The target was DNA-directed RNA polymerase subunit Rpo4 from a Candidatus Woesearchaeota archaeon.

Target sequence: MPIIKVINEKPIALVELKQRLEEVNKRDSELNHRSKRVKEYLDQFVQIKPSEAEKIKEKLNKLEISKLKEKHITKIIDLNPRDMDNLKSILTGESLTLKPEELTKIFGAIKES

Starting minibinder sequence: NDEDYELTIYALNEILEHLITLGDKKQLKYLIKQLREMENDEEAQELADYAEEILEELEEEEEAQ

The two are predicted to dock like this:
């Protein structure tokens, strides 16, 4: 069995997938048809830089919210909620209901001015 | 190779889920078009079929309003 399942053992953010396809393109000097189209989509959806995604991940982990798992953090980073209702909808889609104060801490960690 | 294939399938599923969450009909139509152009890709066609069902539902909701 290939070890591709090792990289799927842990959720992968879209910014990481974008980086991975860039590495494949450099390695092979091209992307196949499907990979090329997927990269085009990722270029449209993924505006966050890898360093920014890592900072958000660190801040969310520091909140120590026990119900908030890596898969939820990955989804939050991927969707970049614009307001509290957006954040709540994302988590409800993952069957996760948090207290209002927990949602406020998460949203604060995402948003910086 | 096999790594590229698994990554692209994972990404396509995540992109589709994001477009459904956002309700972005424009991007959903674009995704369907691109998937249909992958003619020999059975998984791409299955995703396109599903995406078309979602798009149809979104369009019906708009007409009902």
């Amino acid at each position: 069995m290939p070890i591709i399942k090792v990289i799927n053992e842990k959720p992968i953010a879209l910014v990481e997938l974008k980086q991975r396809l860039e590495e494949v393109n450099k390695r092979d000097s091209e992307l196949n048809h499907r990979s090329k189209r997927v990269k085009e989509y990722l270029d449209q959806f993924v505006q966050i830089k890898p360093s920014e995604a890592e900072k958000i991940k660190e801040k969310l982990n520091k909140l120590e919210i026990s119900k908030l798992k890596e898969k939820h953090i990955t989804k939050i980073i991927d969707l970049n909620p614009r307001d509290m209702d957006n954040l709540k909808s994302i988590l409800t889609g993952e069957s996760l209901t948090l207290k209002p104060e927990e949602l406020t801490k998460i949203f604060g960690a995402i948003k910086e001015s | 190779n096999d790594e590229d294939y698994e990554l692209t399938i994972y990404a396509l599923n995540e992109i589709l889920e994001h477009l459904i969450t956002l309700g972005d009909k424009k991007q959903l139509k674009y995704l369907i078009k691109q998937l249909r152009e992958m003619e020999n890709d059975e998984e791409a066609q299955e995703l396109a079929d599903y995406a078309e069902e979602i798009l149809e539902e979104l369009e019906e909701e708009e007409e009902a309003q």

All structures and binding effects described here, however plausible, were computed rather than measured.

In the first step, p.Asn1Asp, p.Glu3Gly and p.Leu31Glu gave a binder predicted to grip the target more loosely than the starting design, which remained the incumbent. Binder Leu31, in the second helix, had rested against target Tyr41, whereas Glu31 scarcely reached it, and Gly3 gave up a contact with target Ile4. Position 1 made no stable contact in either form. The loss of nonpolar surface against the aromatic ring probably contributed.

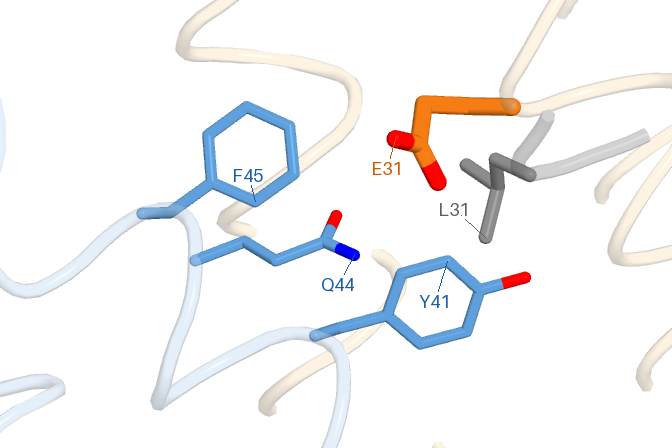
p.Leu31Glu beside target Tyr41, Gln44 and Phe45, with the old side chain gray, the new one orange and target residues blue. Only one of the repeated predictions is pictured each time, with dashes for its possible hydrogen bonds; the text follows the consensus of the predictions, so the two can differ.

The p.Thr8Met and p.Ile32Val variant performed worse than the incumbent in the model. No reliable binding arrangement emerged, so its contacts could not be read. Binder Thr8, in the first helix, had hydrogen-bonded to target Arg34 and nestled against Ser35 and Val38, while binder Ile32 had no lasting contact. Methionine lacks a hydroxyl and may have been too long for this site.

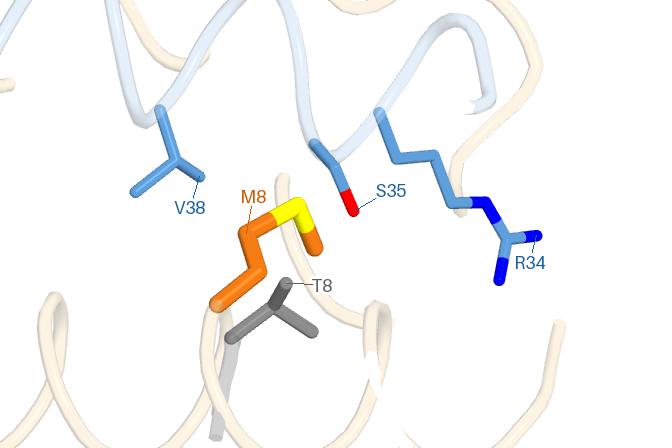
p.Thr8Met with target Arg34, Ser35 and Val38.

According to the prediction, p.Leu7Ile and p.Thr8Ser made the binder better at holding the target, and the pair was carried forward. Binder Leu7 had touched only target Arg20; Ile7 also reached the target's Leu17 and Leu21, a hydrophobic patch suited to a branched aliphatic side chain. Binder Ser8 retained the contacts of threonine, including the hydrogen bond to target Arg34. The broader burial at position 7 was the likelier source of the gain.

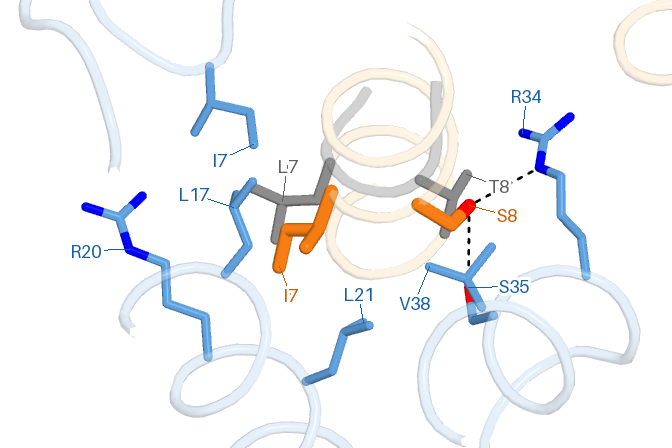
p.Thr8Ser and p.Leu7Ile among target Leu17, Arg20, Leu21, Arg34, Ser35 and Val38.

With p.Asp4His and p.Ile9Val, the expected grip was looser than the incumbent's. Binder Asp4 had hydrogen-bonded to both the backbone and the side chain of target Asn32. His4 lost these bonds and formed one with target Asp28, while the shorter binder Val9 drew away from target Arg34. A carboxylate seemed the better partner for the loop around Asn32, although either substitution could have been responsible.

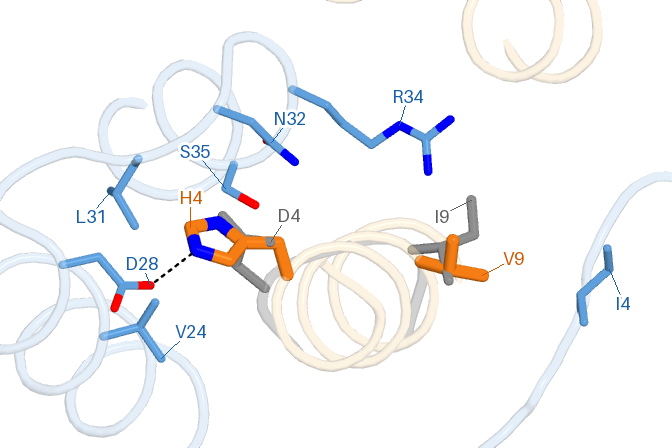
p.Asp4His and p.Ile9Val near target Asp28, Asn32, Arg34 and Ser35.

The variant carrying p.Leu12Ile, p.Glu17Ile and p.Glu43Lys was predicted to perform far worse than the incumbent. The model could not place it with confidence. Binder Leu12 had lain against target Arg34 and Val38, binder Glu17 had grazed target Lys75, and Glu43, in the binder's third helix, had formed a salt bridge with Arg34. Charge reversal near that arginine and altered branching at position 12 were both plausible causes.

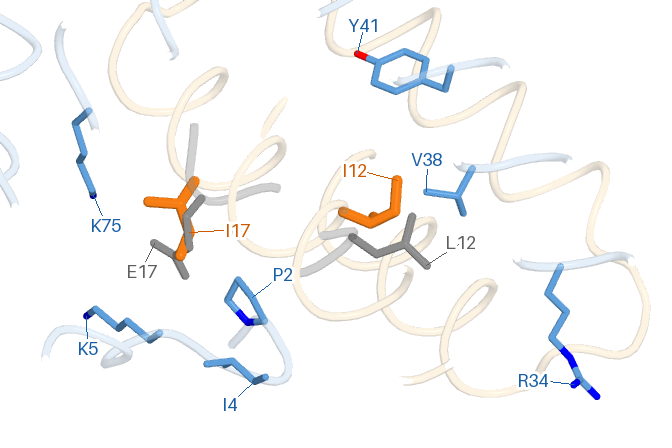
p.Leu12Ile and p.Glu17Ile with target Arg34, Val38, Tyr41 and Lys75.

In the prediction, p.Glu3Ser, p.Asp4Glu and p.Tyr10Asp left the binder worse at holding the target. Ser3 forfeited a salt bridge with target Arg27 and contact with Val24. Binder Tyr10 had covered target Val6, Ile7, Ile12 and Leu17, of which the small, charged Asp10 reached only Leu17. Binder Glu4 preserved the hydrogen bonds to target Asn32, which pointed to positions 3 and 10 as the more probable liabilities.

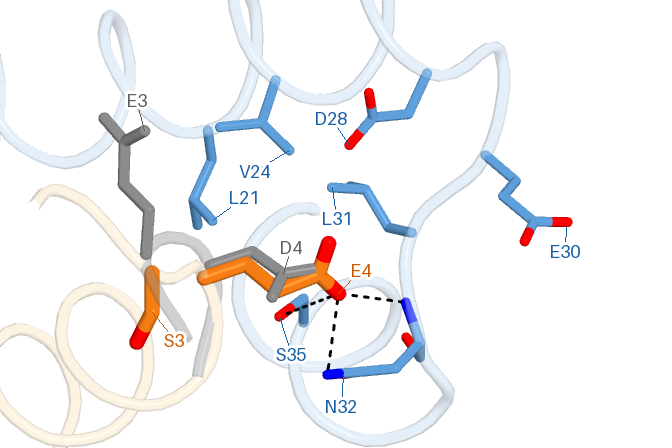
p.Asp4Glu and p.Glu3Ser near target Val24, Asp28, Asn32 and Ser35.

Once p.Asp4Glu and p.Ile15Leu were made, the modelled grip was tighter than the incumbent's, and both were retained. Binder Glu4 kept its bonds to target Asn32 and engaged Ser35 through its side chain, despite approaching the like-charged Asp28. Binder Leu15 extended the isoleucine's contacts with target Leu14 and Tyr41 to Leu42 and Phe45, apparently filling this hydrophobic surface more completely. Glu4 was therefore compatible with a predicted gain, though not shown to cause it.

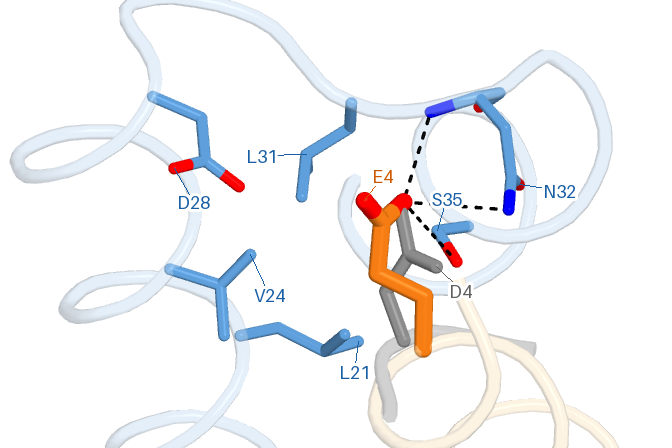
p.Asp4Glu with target Val24, Asp28, Leu31, Asn32 and Ser35.

The p.Glu14Leu and p.Glu17Gln variant performed on par with the incumbent in the model and was not kept. At binder position 14, leucine removed a charge close to target Asp78 and touched the target's own Leu14. Binder Gln17 escaped the like charge of target Glu94 but surrendered a salt bridge with Lys75, contacting target Ile4 instead. These gains and losses may have cancelled.

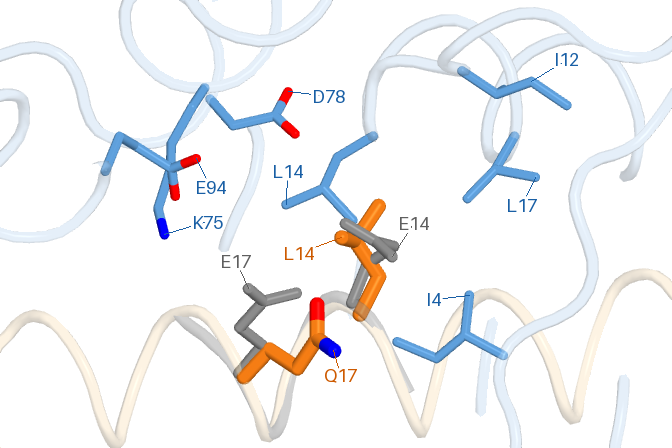
p.Glu14Leu and p.Glu17Gln near target Ile4, Leu14, Lys75, Asp78 and Glu94.

By the prediction, p.Tyr5Asn, p.Tyr10Arg and p.Gln34Glu improved the binder's hold, and this variant became the incumbent. Binder Asn5 exchanged side-chain contact with target Arg34 for a hydrogen bond to Asn32. Binder Arg10 still lay along target Ile12 and Leu17, as tyrosine had, while forming a salt bridge with Glu9 and bonding to the backbone of Lys10. Binder Glu34 turned a hydrogen bond with target Arg37 into a salt bridge. Better charge complementarity was a reasonable explanation for the combined effect.

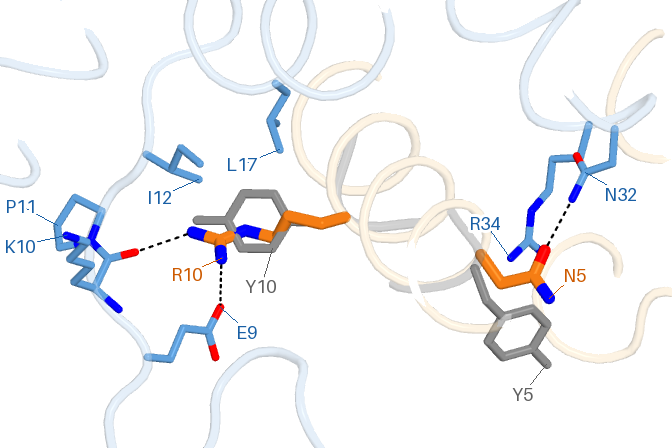
p.Tyr10Arg and p.Tyr5Asn with target Glu9, Lys10, Ile12, Leu17, Asn32 and Arg34.

With p.Tyr30Phe, p.Leu31Met and p.Met38Phe, the binder was expected to grip more tightly than the incumbent, and all were adopted. Phe38, in the loop after the binder's second helix, added target His33 to the methionine's contacts with Arg34 and Arg37, plausibly because a flat ring lies well against such side chains. Binder Met31 stayed on target Tyr41, while Phe30 had no stable contact in this model. Their separate contributions were not resolved.

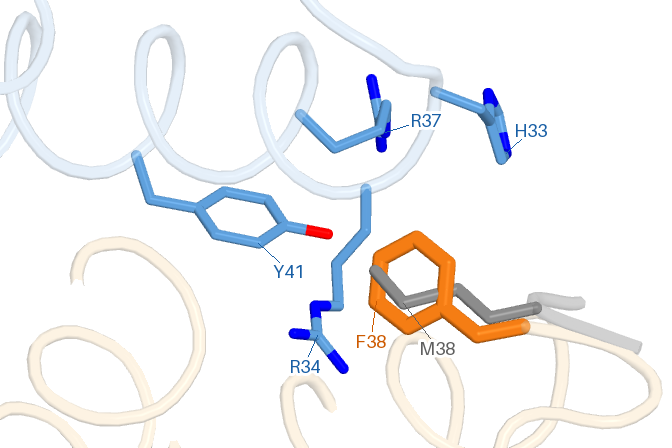
p.Met38Phe beside target His33, Arg34, Arg37 and Tyr41.

The variant with p.Asn1Ser, p.Glu3Asp and p.Ser8Ala performed far worse than the incumbent in the prediction. Binder Ala8, lacking a hydroxyl, lost the hydrogen bond to target Arg34 and contact with Ser35, keeping only Val38. Binder Asp3 maintained the salt bridge with target Arg27 but no longer reached Val24, and Ser1 bonded to Arg27 in place of Asp28. Taken with the earlier methionine variant, this suggested that position 8 needed a small hydroxyl-bearing side chain.

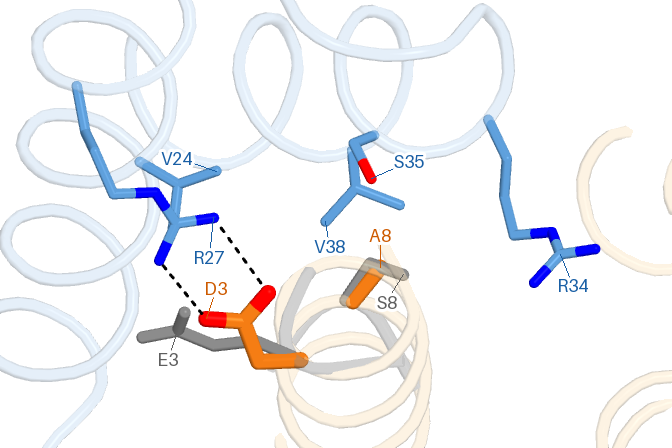
p.Ser8Ala and p.Glu3Asp near target Val24, Arg27, Arg34, Ser35 and Val38.

According to the prediction, p.Asn13Lys and p.Ile32Val made the binder no better or worse at holding the target, and the incumbent stood. Binder Asn13 had touched target Pro2, whereas Lys13 merely brushed target Glu9. Binder position 32 made no lasting contact with either side chain. Both sites appeared peripheral, and the tolerance of Val32 here further implicated Met8 in the second step.

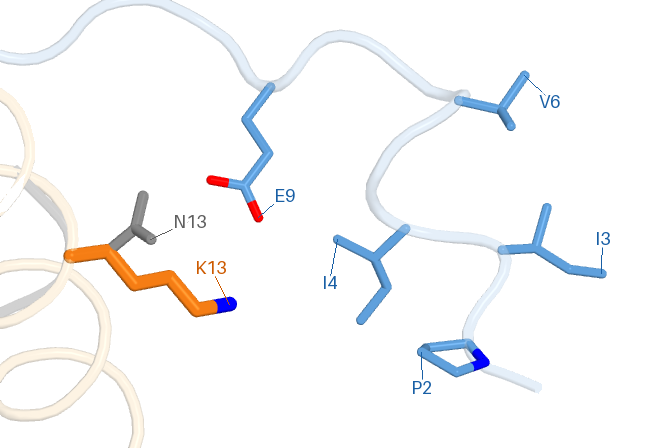
p.Asn13Lys near target Pro2, Ile4, Val6 and Glu9.

Once p.His18Asn, p.Leu19Phe and p.Leu22Glu were introduced, the computed grip was looser than the incumbent's. Binder His18 had fitted among target Leu14, Lys75, Asp78 and Leu79, bonding to Asp78. The smaller Asn18 hydrogen-bonded to Lys75 and Asp78 but lost Leu14, and binder Glu22 put a charge against the hydrophobic target Leu79. Binder Phe19 reached target Tyr41 and Phe45, which leucine had not, but any benefit was apparently outweighed.

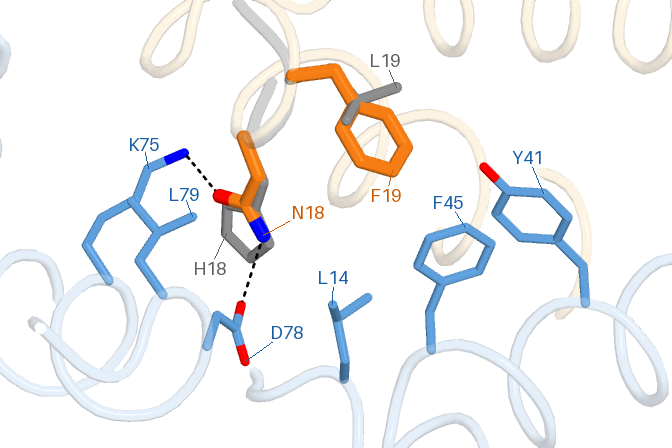
p.His18Asn and p.Leu19Phe with target Leu14, Tyr41, Phe45, Lys75, Asp78 and Leu79.

The p.Ile7Gly, p.Arg10Glu and p.Tyr50Ser variant was predicted to perform far worse than the incumbent. Binder Gly7 abandoned the contacts with target Arg20 and Leu21, and glycine also tends to destabilize helices. Binder Glu10 bonded to target Asn8 but lost the salt bridge with Glu9 and contact with Ile12. Ser50, in the binder's third helix, touched target Ile4 instead of Ile3. The vacated hydrophobic site and the reversed charge probably both mattered.

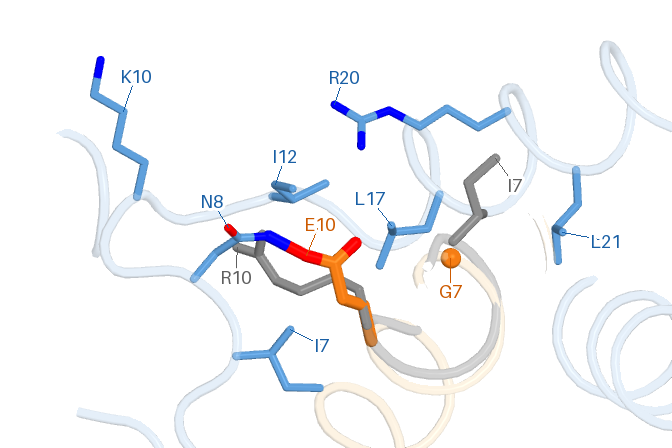
p.Arg10Glu and p.Ile7Gly near target Asn8, Ile12, Leu17, Arg20 and Leu21.

In the model, p.Asn13Lys and p.Leu22Glu made the binder worse at holding the target. Binder Lys13 this time formed a salt bridge with target Glu9, but binder Glu22 lost the contact that leucine had made with target Leu79. Since Lys13 had been tolerated earlier, the decline most likely came from Glu22, a charged side chain at a site suited to a nonpolar one.

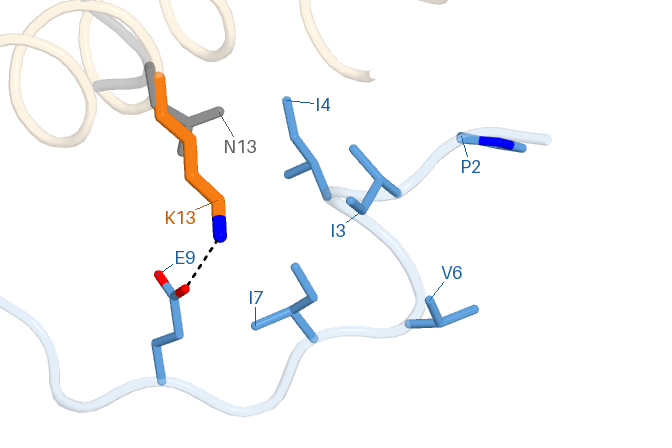
p.Asn13Lys with target Pro2, Val6, Ile7 and Glu9.

With p.Glu17Asp and p.Leu19Phe, the binder was predicted to grip more tightly than the incumbent, which it replaced. Binder Glu17 had only skimmed the target, whereas Asp17 formed a salt bridge with target Lys75, albeit near Glu94. Binder Phe19 again set its ring against target Tyr41 and Phe45, now with the binder's His18 and Leu22 intact. Binder Thr21 also gained contacts with target Gly93 and Glu94. The improvement came even though binder Ser8 lost its bond to target Arg34.

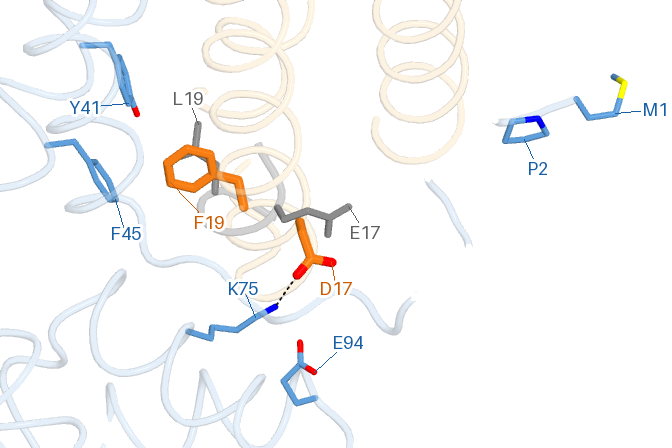
p.Glu17Asp and p.Leu19Phe near target Tyr41, Phe45, Lys75 and Glu94.

The p.Leu12Met and p.Phe19Leu variant performed far worse than the incumbent in the prediction. Restoring leucine at binder position 19 removed its contacts with target Tyr41 and Phe45, and binder Thr21 released target Gly93 and Glu94. Binder Met12 kept target Val38 and added Tyr41, without compensating. The result supported a role for the aromatic ring at position 19, although a penalty from Met12 could not be excluded.

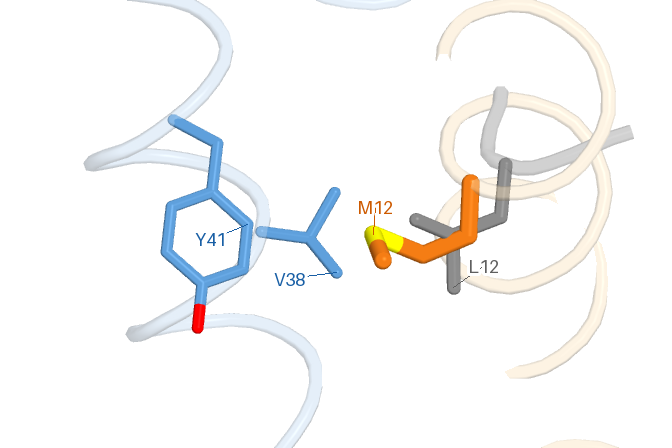
p.Leu12Met beside target Val38 and Tyr41.

According to the prediction, p.Asn1Leu and p.His18Tyr weakened the binder's hold on the target. Binder Leu1 could not reproduce the asparagine's hydrogen bond to target Asp28. Binder Tyr18 touched target Leu14, Asp78 and Leu79 but lost the bond to Asp78 and the contact with Lys75. Histidine may have combined size and polarity here better than either asparagine or tyrosine, though neither was tested alone.

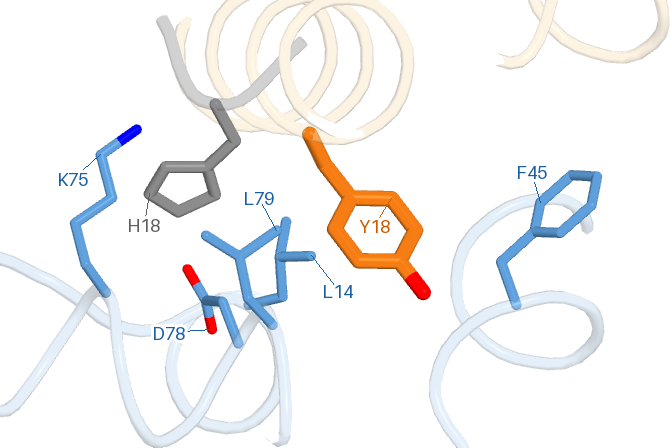
p.His18Tyr among target Leu14, Lys75, Asp78 and Leu79.

Once p.Glu3Met, p.Glu4Ser and p.Met31Leu were made, the expected grip was looser than the incumbent's. Binder Met3 stayed against target Val24 but could not pair with Arg27. Binder Ser4 still hydrogen-bonded to target Asn32 and Ser35, yet lost the bond to the Asn32 backbone and contact with target Leu31. The binder's Leu31 and Phe19 both fell out of contact with target Tyr41. The decline may have been spread across both regions.

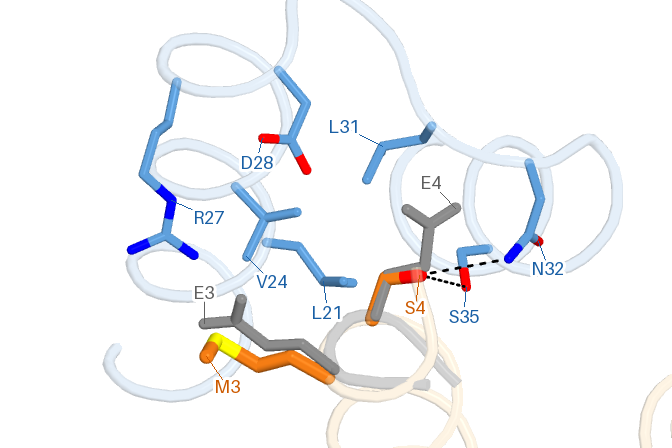
p.Glu4Ser and p.Glu3Met near target Val24, Arg27, Asp28, Leu31, Asn32 and Ser35.

The best design overall was the incumbent established by p.Glu17Asp and p.Leu19Phe. It was predicted to bind far better than the starting design, with a confidently modelled interface.

Final sequence: NDEENEISIRALNELLDHFITLGDKKQLKFMIKELREFENDEEAQELADYAEEILEELEEEEEAQ

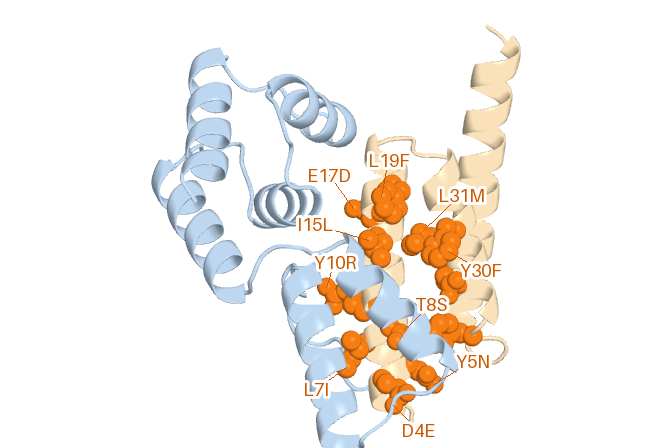
The final complex, with the target pale blue, the binder pale orange and the side chains that differ from the start shown as orange spheres.

The predictions favored a binder whose first helix carried most of the interface, with nonpolar side chains along its middle: Ile7 against target Leu17, Arg20 and Leu21, Leu12 against Val38, and Leu22 against Leu79. Target Tyr41 and Phe45 were best served by the binder's Leu15 and aromatic Phe19, with Phe30 and Met31 also covering Tyr41 in the final model. Polar residues completed the fit. Binder Glu3 paired with target Arg27, Glu4 and Asn5 bonded to Asn32, and the small hydroxyl side chain of Ser8 sat at Ser35. Further along, binder Asp17 and His18 engaged target Lys75 and Asp78, and binder Glu34 paired with Arg37. A long side chain, best represented by arginine, was favored at binder position 10 over target Ile12 and Leu17, as was Phe38 beside target Arg34.

Because substitutions were always made in combination, the cautions were also inferences. The predictions argued against acidic residues at binder positions 10, 22 and 31, glycine at 7, and a side chain without a hydroxyl at 8. They also disfavored replacing Glu3, Leu12, His18 or Phe19, or exchanging the carboxylate at position 4 for histidine or serine. Binder positions 13 and 32 appeared the most tolerant of change.